Engineer: The target is transcription elongation factor A protein 1-like, from Euteleostomi.

Target sequence: MAKNQEVEYIAKKLDKMVHKKNTDGALDLLRELKNIKMSLETLQSTRVGMSVNAVRKHSSEEEVQTLAKVLIKSWKKLLDGAEGKPEEKEKKNEDSPVRSSSTSKGSDSTEKRSVAH

Starting antibody Fv: VH: QVQLVQSGAEVKKPGASVKVSCKASGYTFTNHFLNWVRQATGQGLEWMGWMLTDTGLTGYAQKFQGRVTMTRNTSISTAYMELSSLRSEDTAVYYCARDLPVTVSGDSFAMDVWGQGTTVTVSS VL: QSVLTQPPSVSAAPGQKVTISCSGSSSNIGLNDVYWYQQLPGTAPKLLIYSNNKRPSGIPDRFSGSKSGTSATLGITGLQTGDEADYYCGTGDSSFGPEVVFGGGTKLTVL

Folding the sequences together gives this model.
């Protein structure tokens, strides 16, 4: 309950930042998410993964992009292991490239260059 | 099967607007971002923007900011792109394209499923 | 006009190998994964490579991708006449705002 509410609050703040085209402070919110022990229930109910990805798509800050990718990859284990994903077609797509893309380091070197701000 | 089906060809005069639809099937519409990409005859691909279909959040390419609006109706799994103040340079095929899930690629800009395209012709 | 630079055309005989280069900058290929699309005449683009070197299901392993620094390469071995198409690289650009940028395209002719 309290963790769901905290994550939902962060997700709404991230969405508002993208809506206003100003993601100043996004890095701090992503760091708060990193410190939360995430559960499958929380991911599904808050859909925070979509909010984090929208911030990643909006921000030109390397550190924001890097942390967003790290968070989403870490949450993938919960989503893949549960089979309780919202829709069946997503499982097929994830299954097809999982052994390659989810463990890929293709853009990690670029993510190291984002510093502050 | 995963599929994006777009509305039919349009002929418009300069100064008008066009709204292209993109109906999704075979997957959960709200679990992906949708992009719009256009291609003028004999030219390359030009990205116009993304939309998170769940929330309606958008990010538009700077070139189109102020002229493009992307919307959706989640109850019928349909996305829309509206381009206003049309000029002859806007004559192109317009595509909607679904992002790979971030949980698959770690990069949400790859587009794994594309609509068939909608030809928009702007002429006097 | 393209942010990413590709050769305008390449050609080779059936059974041969070609590579298609894609040159960018530190704000795009240097920071982001590269993807490749095949566009057969009169059709929508089709994803060939994502995450620099991964293939979607159904793409044969004679298509390969790599990235080094600010450049990427698509490799195609065992060329077939059905491979005649335009090939585009794409990536995110982290300069200002959320951008997807494409190369200008490379026309592959199989002679």
């Amino acid at each position: 309950m309290a963790k769901n509410q905290e994550v939902e609050y962060i997700a709404k703040k991230l969405d508002k930042m993208v809506h206003k085209k100003n993601t100043d402070g996004a890095l701090d919110l992503l760091r708060e998410l990193k410190n939360i022990k995430m559960s499958l229930e929380t991911l599904q109910s808050t859909r925070v993964g979509m909010s984090v990805n929208a911030v990643r798509k909006h921000s030109s800050e390397e550190e924001v992009q890097t942390l967003a990718k790290v968070l989403i990859k870490s949450w993938k284990k919960l989503l893949d292991g549960a089979e309780g994903k919202p829709e069946e077609k997503e499982k097929k797509n994830e299954d097809s490239p999982v052994r390659s893309s989810s463990t890929s380091k293709g853009s990690d070197s670029t993510e190291k260059r984002s510093v502050a701000h | 099967q995963v599929q994006l089906v777009q509305s039919g060809a349009e002929v418009k005069k300069p100064g008008a607007s066009v709204k292209v639809s993109c109906k999704a099937s075979g997957y959960t519409f709200t679990n992906h971002f949708l992009n719009w990409v256009r291609q003028a005859t004999g030219q390359g691909l030009e990205w116009m923007g993304w939309m998170l279909t769940d929330t309606g959040l958008t990010g538009y390419a700077q070139k189109f900011q102020g002229r493009v609006t992307m919307t959706r109706n989640t109850s019928i799994s349909t996305a829309y792109m509206e381009l206003s103040s049309l000029r002859s340079e806007d004559t192109a095929v317009y595509y909607c394209a679904r992002d790979l899930p971030v949980t698959v690629s770690g990069d949400s800009f790859a587009m794994d499923v594309w609509g068939q395209g909608t030809t928009v012709t702007v002429s006097s | 006009q393209s942010v990413l630079t590709q050769p305008p055309s390449v050609s080779a005989a059936p059974g041969q190998k070609v590579t298609i280069s894609c040159s960018g900058s530190s704000s795009n290929i240097g920071l982001n994964d590269v993807y490749w699309y095949q566009q057969l005449p009169g059709t929508a683009p089709k994803l060939l490579i994502y995450s620099n070197n991964k293939r979607p299901s159904g793409i044969p392993d004679r298509f390969s991708g790599s990235k080094s620094g600010t450049s990427a390469t698509l490799g195609i071995t065992g060329l077939q006449t059905g491979d005649e198409a335009d090939y585009y690289c794409g990536t995110g650009d982290s300069s200002f705002g959320p951008e997807v940028v494409f190369g200008g395209g490379t026309k592959l002719t199989v002679l």

Analyst: Every structure and binding effect here comes from computation, and none from measurement.

Engineer: Numbering sequentially along each chain, the first change is VH D107S. How does it fare?

Analyst: It ranks far worse than the starting design, which remains the parent, our best design so far. This CDR-H3 aspartate only grazes target R56, yet with serine there is no reliable predicted complex. Its negative charge may suit this basic part of the target even without close contact.

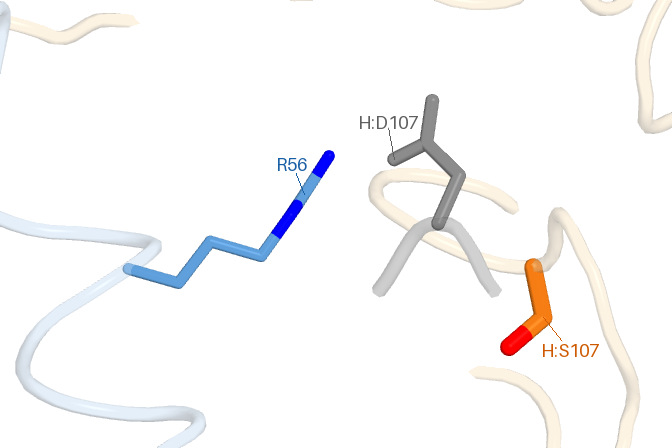
VH D107S is shown with target R56, with the old side chain gray, the new one orange and the target's residues blue. Each close-up shows one of several predicted models, with close polar atoms joined by dashes; the discussion ignores those that don't recur across predictions.

Engineer: What about VH V104S, in the same loop?

Analyst: That scores far below the parent. The valine brushes target K76 and P97, while the serine variant cannot be placed with confidence. Such light contacts hardly explain the loss, though the branched valine might help shape the loop.

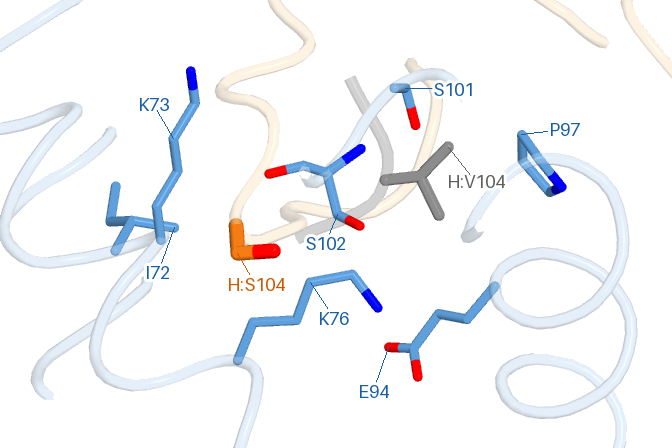
VH V104S is shown with target I72, K73, K76 and P97.

Engineer: What does VL N52M do?

Analyst: It ranks about the same, so we keep the parent. Neither side chain at this CDR-L2 position keeps a contact with the target. The pose shifts, bringing VH F109 against target R56 while VH S108 stops resting on target K57, with no evident net benefit.

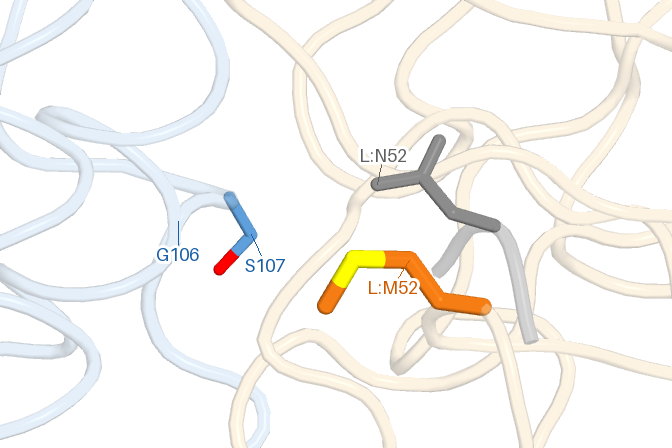
VL N52M is shown with target G106 and S107.

Engineer: And VH G59E together with VH V102M?

Analyst: The pair is expected to reduce affinity sharply. In the parent, VH G59 in CDR-H2 just reaches target K21, and VH V102 in CDR-H3 nestles against target N53 and I72. The variant has no dependable pose. Either larger side chain could crowd the interface, but their effects cannot be separated.

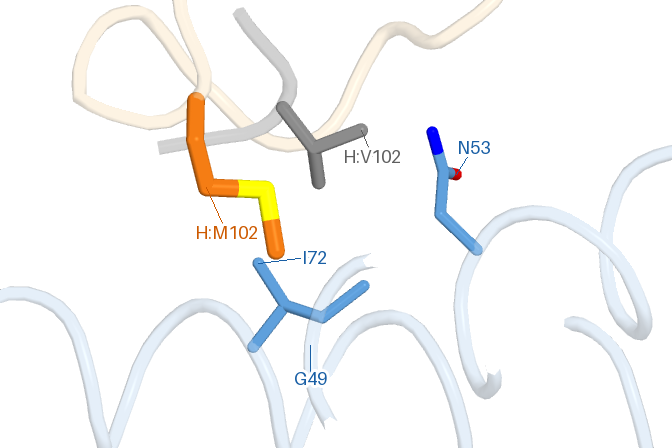
VH V102M is shown with target G49, N53 and I72.

Engineer: How does VL D33N compare?

Analyst: The modelled interaction gets much weaker. This CDR-L1 aspartate lies against target S107 and hydrogen-bonds to it, whereas the asparagine variant has no convincing placement. Asparagine is similar in size and can still form hydrogen bonds, so the lost charge may be what matters.

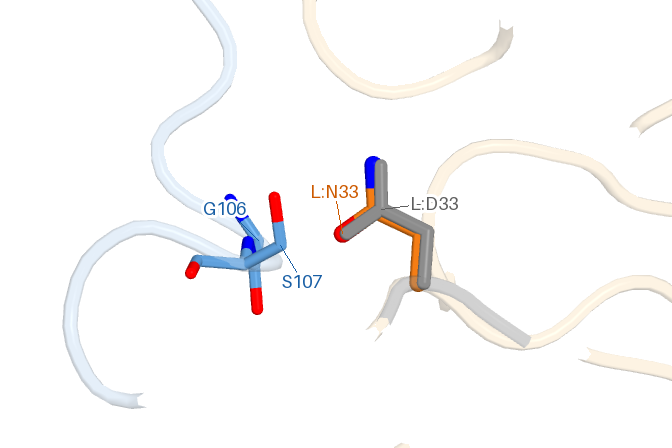
VL D33N is shown with target G106 and S107.

Engineer: Suppose we combine VH T55N and VL K54Y.

Analyst: The variant scores level with the parent and is not kept. In CDR-H2, the asparagine turns a glancing contact with target D15 into a hydrogen bond. In CDR-L2, the tyrosine sits against target E90, whereas the lysine meets target S100. The pose also shifts, and VH S108 loses its packing against target K57. A new hydrogen bond need not improve the interface as a whole.

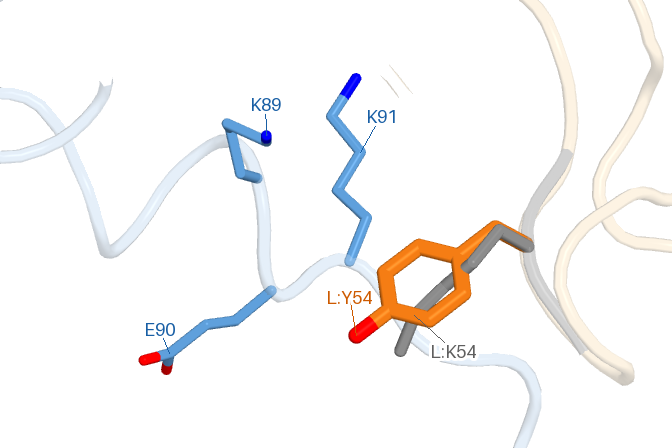
VL K54Y is shown with target K89, E90 and K91.

Engineer: What happens with VH N31D and VH D107Y?

Analyst: Together they rank far worse. The parent's VH N31, in CDR-H1, hydrogen-bonds to target R47, and VH D107 lightly touches target R56. No trustworthy pose emerges to show whether the new aspartate pairs with target R47. Losing VH D107 is a plausible cause, given the serine result, but this pair does not isolate it.

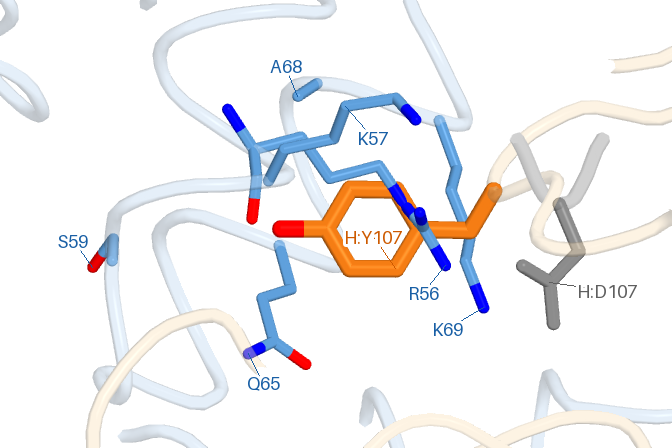
VH D107Y is shown with target R56, K57, Q65 and K69.

Engineer: Back in CDR-L2, what about VL N52D?

Analyst: Predicted affinity is essentially unchanged, and the parent stays. The pose shifts, but aspartate, like asparagine, makes no lasting target contact. With methionine also neutral, this position seems tolerant because it has little to do at the interface.

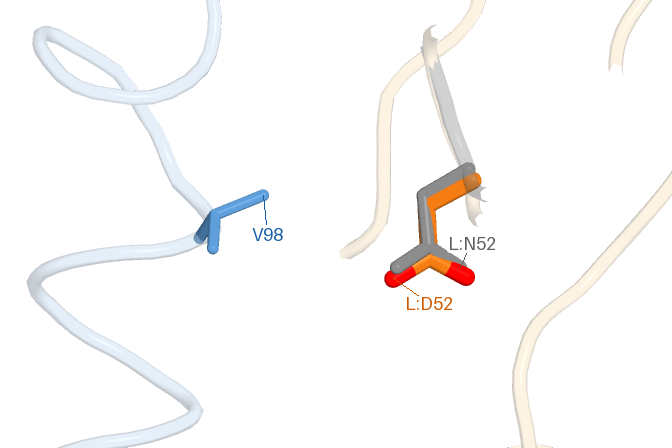
VL N52D is shown with target V98.

Engineer: How do VH R98Q and VL G30S do as a pair?

Analyst: They score far below the parent, and the binding geometry becomes uncertain. Neither VH R98 in CDR-H3 nor VL G30 in CDR-L1 consistently touches the target, so contacts do not explain this. One or both may support loop conformation.

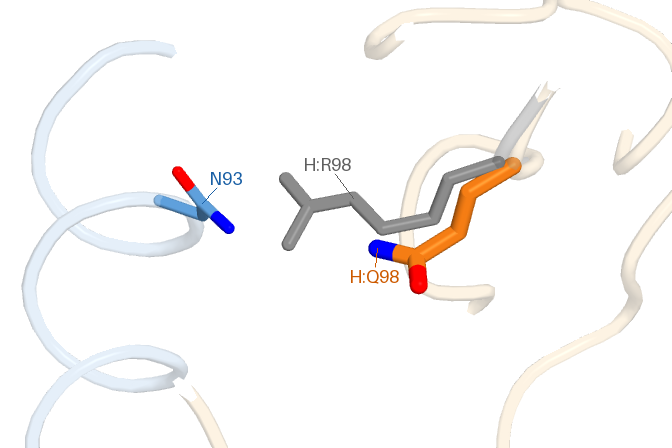
VH R98Q is shown with target N93.

Engineer: And VH S105M on its own?

Analyst: It is expected to reduce affinity greatly. This CDR-H3 serine has no regular partner on the target, and the methionine variant yields no reliable complex. The contacts offer no reason, although the loop may lack room for a longer side chain.

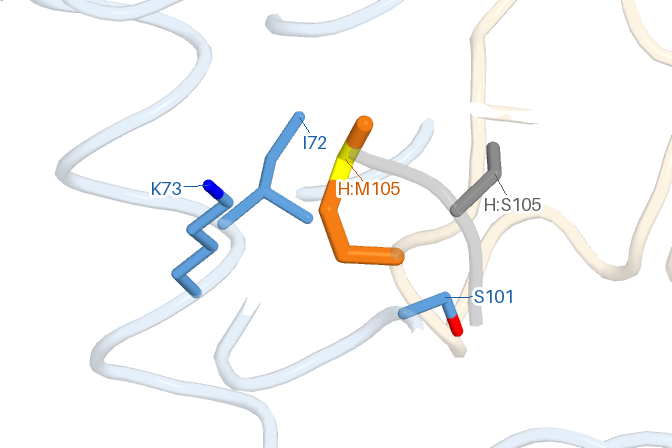
VH S105M is shown with target I72, K73 and S101.

Engineer: What comes of VH W50Q?

Analyst: The modelled interaction gets far weaker. The CDR-H2 tryptophan lies across target V18, A54 and K57, and with glutamine the antibody has no credible pose. A smaller, polar side chain probably cannot cover those nonpolar residues and the lysine's hydrocarbon stem as the broad ring does.

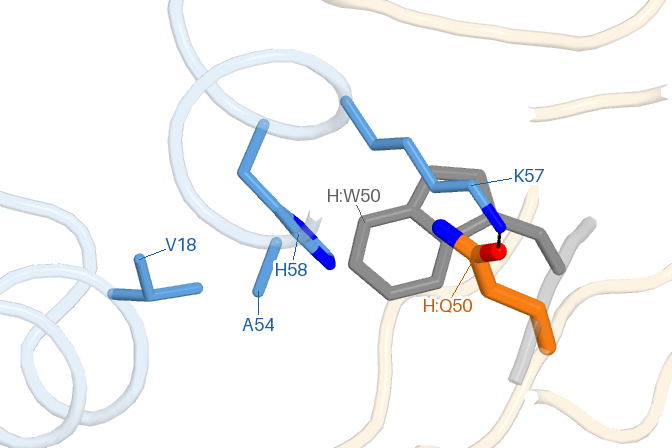
VH W50Q is shown with target V18, A54, K57 and H58.

Engineer: How about VH F109D?

Analyst: It ranks far better and becomes the parent. The CDR-H3 phenylalanine only skims target K57, whereas aspartate forms salt bridges with both target R56 and K57, and the antibody adopts a different pose. The likely benefit is that an underused ring gives way to a negative charge beside two adjacent positive ones.

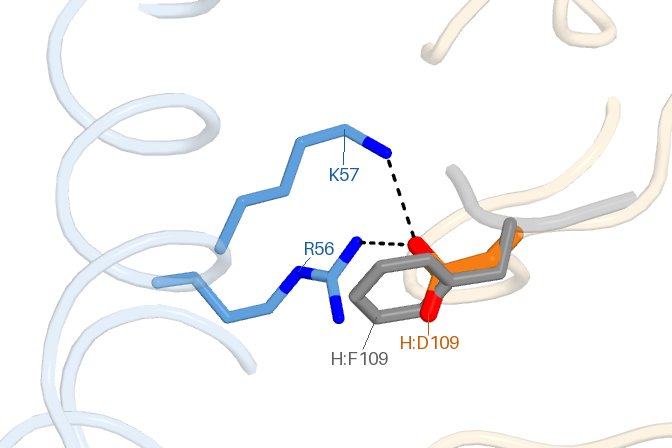
VH F109D is shown with target R56 and K57.

Engineer: On that parent, what do VH V102S and VL G97L do?

Analyst: The variant scores far below it, with no well-defined placement. VH V102 still rests against target N53 and I72 in the parent, and VL G97 in CDR-L3 grazes target S60. Serine may give up useful nonpolar packing, or leucine may strain a loop that needs glycine. Either or both could be responsible.

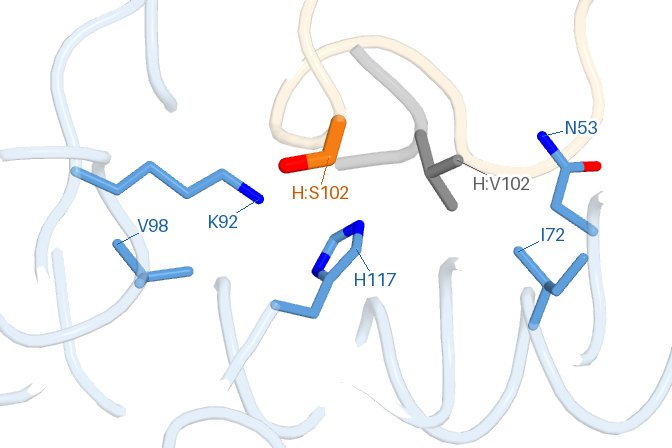
VH V102S is shown with target N53 and I72.

Engineer: What if the aspartate moves one place along, with VH S108D and VH D109A?

Analyst: That ranks worse, so VH D109 stays. In a different pose, VH D108 forms a salt bridge with target K69, replacing the serine's faint contact with target R56. However, VH A109 has no stable contact, and the bridges to target R56 and K57 are gone. The loop's net charge is unchanged, which suggests that the placement of the charge matters.

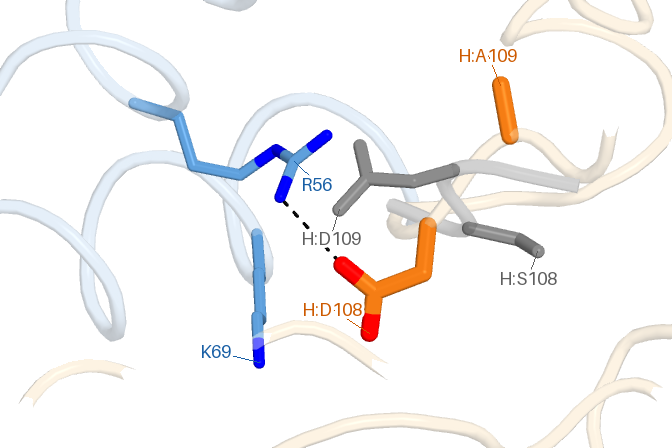
VH S108D and VH D109A are shown with target R56 and K69.

Engineer: What is the effect of VH T103H?

Analyst: The modelled interaction gets stronger, and this variant is the new parent. Both threonine and histidine at this CDR-H3 position lean on target L79, though the overall pose differs. The larger ring may cover the leucine more fully, but the unchanged partner leaves the reason uncertain.

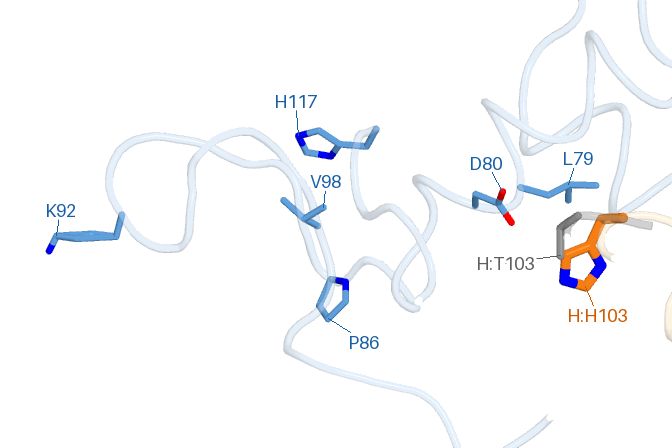
VH T103H is shown with target L79 and D80.

Engineer: And VH H103L combined with VL L31K?

Analyst: They are expected to enhance affinity, and both carry forward. VH L103 settles against target W75 instead of the histidine's partner, target L79, a reasonable match of nonpolar side chain and aromatic ring. In CDR-L1, the old leucine merely lies against target E62, while lysine makes a salt bridge with it and retains the backbone hydrogen bond to target K69. The pose shifts, and VL S94 gains a hydrogen bond to target Q65. Both changes make chemical sense, but neither can take the credit alone.

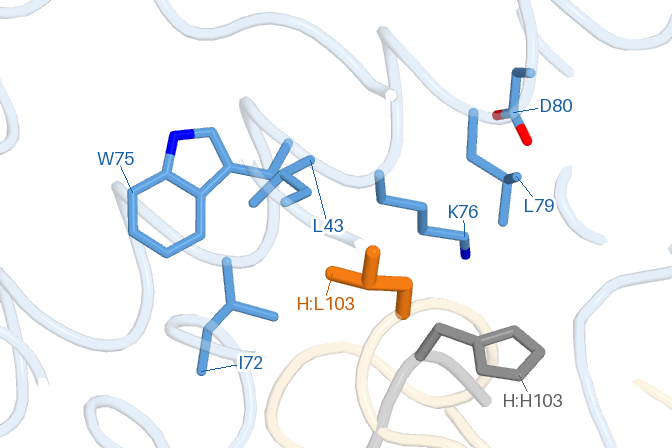
VH H103L is shown with target I72, W75, K76 and L79.

Engineer: How does VH F33T with VH W50Y compare?

Analyst: It ranks far worse, and the parent stands. VH F33 in CDR-H1 spans target M50, N53, A54 and K57, while threonine holds no contact. VH W50 covers target A54 and K57, while tyrosine meets target K57 and H58 and hydrogen-bonds to the latter. As the pose shifts, VH V102 picks up target G49, but VH T30 and N31 lose their hydrogen bonds to target R47, and VH L52 leaves target M50. The original aromatic pair seems to seat the surrounding loops, though each residue's share is unresolved.

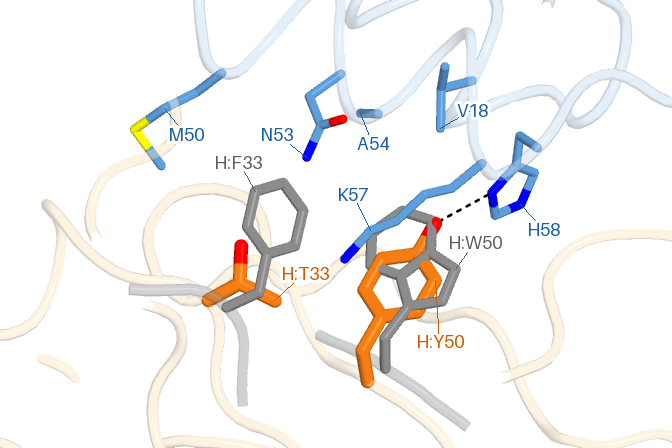
VH F33T and VH W50Y are shown with target M50, N53, A54, K57 and H58.

Engineer: Which design is best overall?

Analyst: The one carrying VH F109D, VH T103L by way of histidine, and VL L31K. It ranks far better than the start, and its interface is predicted with confidence.

Final sequence: VH: QVQLVQSGAEVKKPGASVKVSCKASGYTFTNHFLNWVRQATGQGLEWMGWMLTDTGLTGYAQKFQGRVTMTRNTSISTAYMELSSLRSEDTAVYYCARDLPVLVSGDSDAMDVWGQGTTVTVSS VL: QSVLTQPPSVSAAPGQKVTISCSGSSSNIGKNDVYWYQQLPGTAPKLLIYSNNKRPSGIPDRFSGSKSGTSATLGITGLQTGDEADYYCGTGDSSFGPEVVFGGGTKLTVL

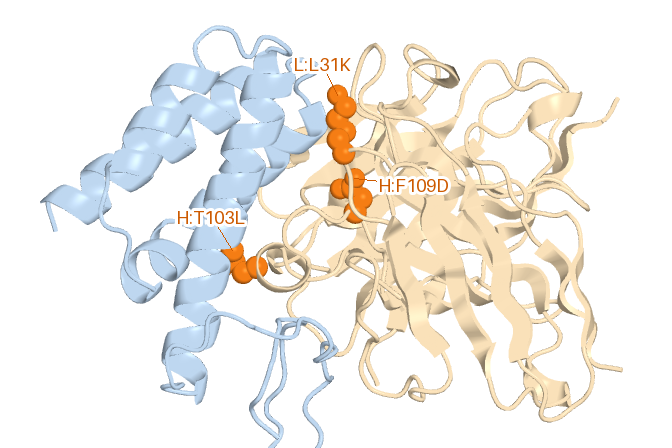
The whole final complex is shown with the target pale blue, the binder pale orange and the side chains that differ from the start as orange spheres.

Engineer: So what does this target want from a binder?

Analyst: The predictions favor well-placed acids against a largely helical, basic surface. VH D109 pairs with target R56 and K57 and is the clearest single gain. VH D99 also pairs with target K57, VH D107 with target K73, and VH D54 with target R47, which further hydrogen-bonds to VH N31 and the VH T30 backbone. Opposite the acidic target E62, the favored design has a positive charge, VL K31.

They also favor aromatic and nonpolar packing among those charges. VH F33 and W50 cover the area around target A54 and K57, VH L52 meets target M50, and VH L57 lies against target D15, V18 and H19. In CDR-H3, VH V102 fits against target N53 and I72, and VH L103 against target W75. Several of these roles rest on modelled contacts alone or on paired changes.

The predictions argue against swapping the aromatic pair for smaller polar residues, moving the acid off VH position 109, or removing the charge of VH D107 or VL D33. Sparse contact is also no guarantee that a position is free to vary: VL N52 tolerates both replacements, but serine in place of VH V104 and methionine in place of VH S105 are each strongly disfavored.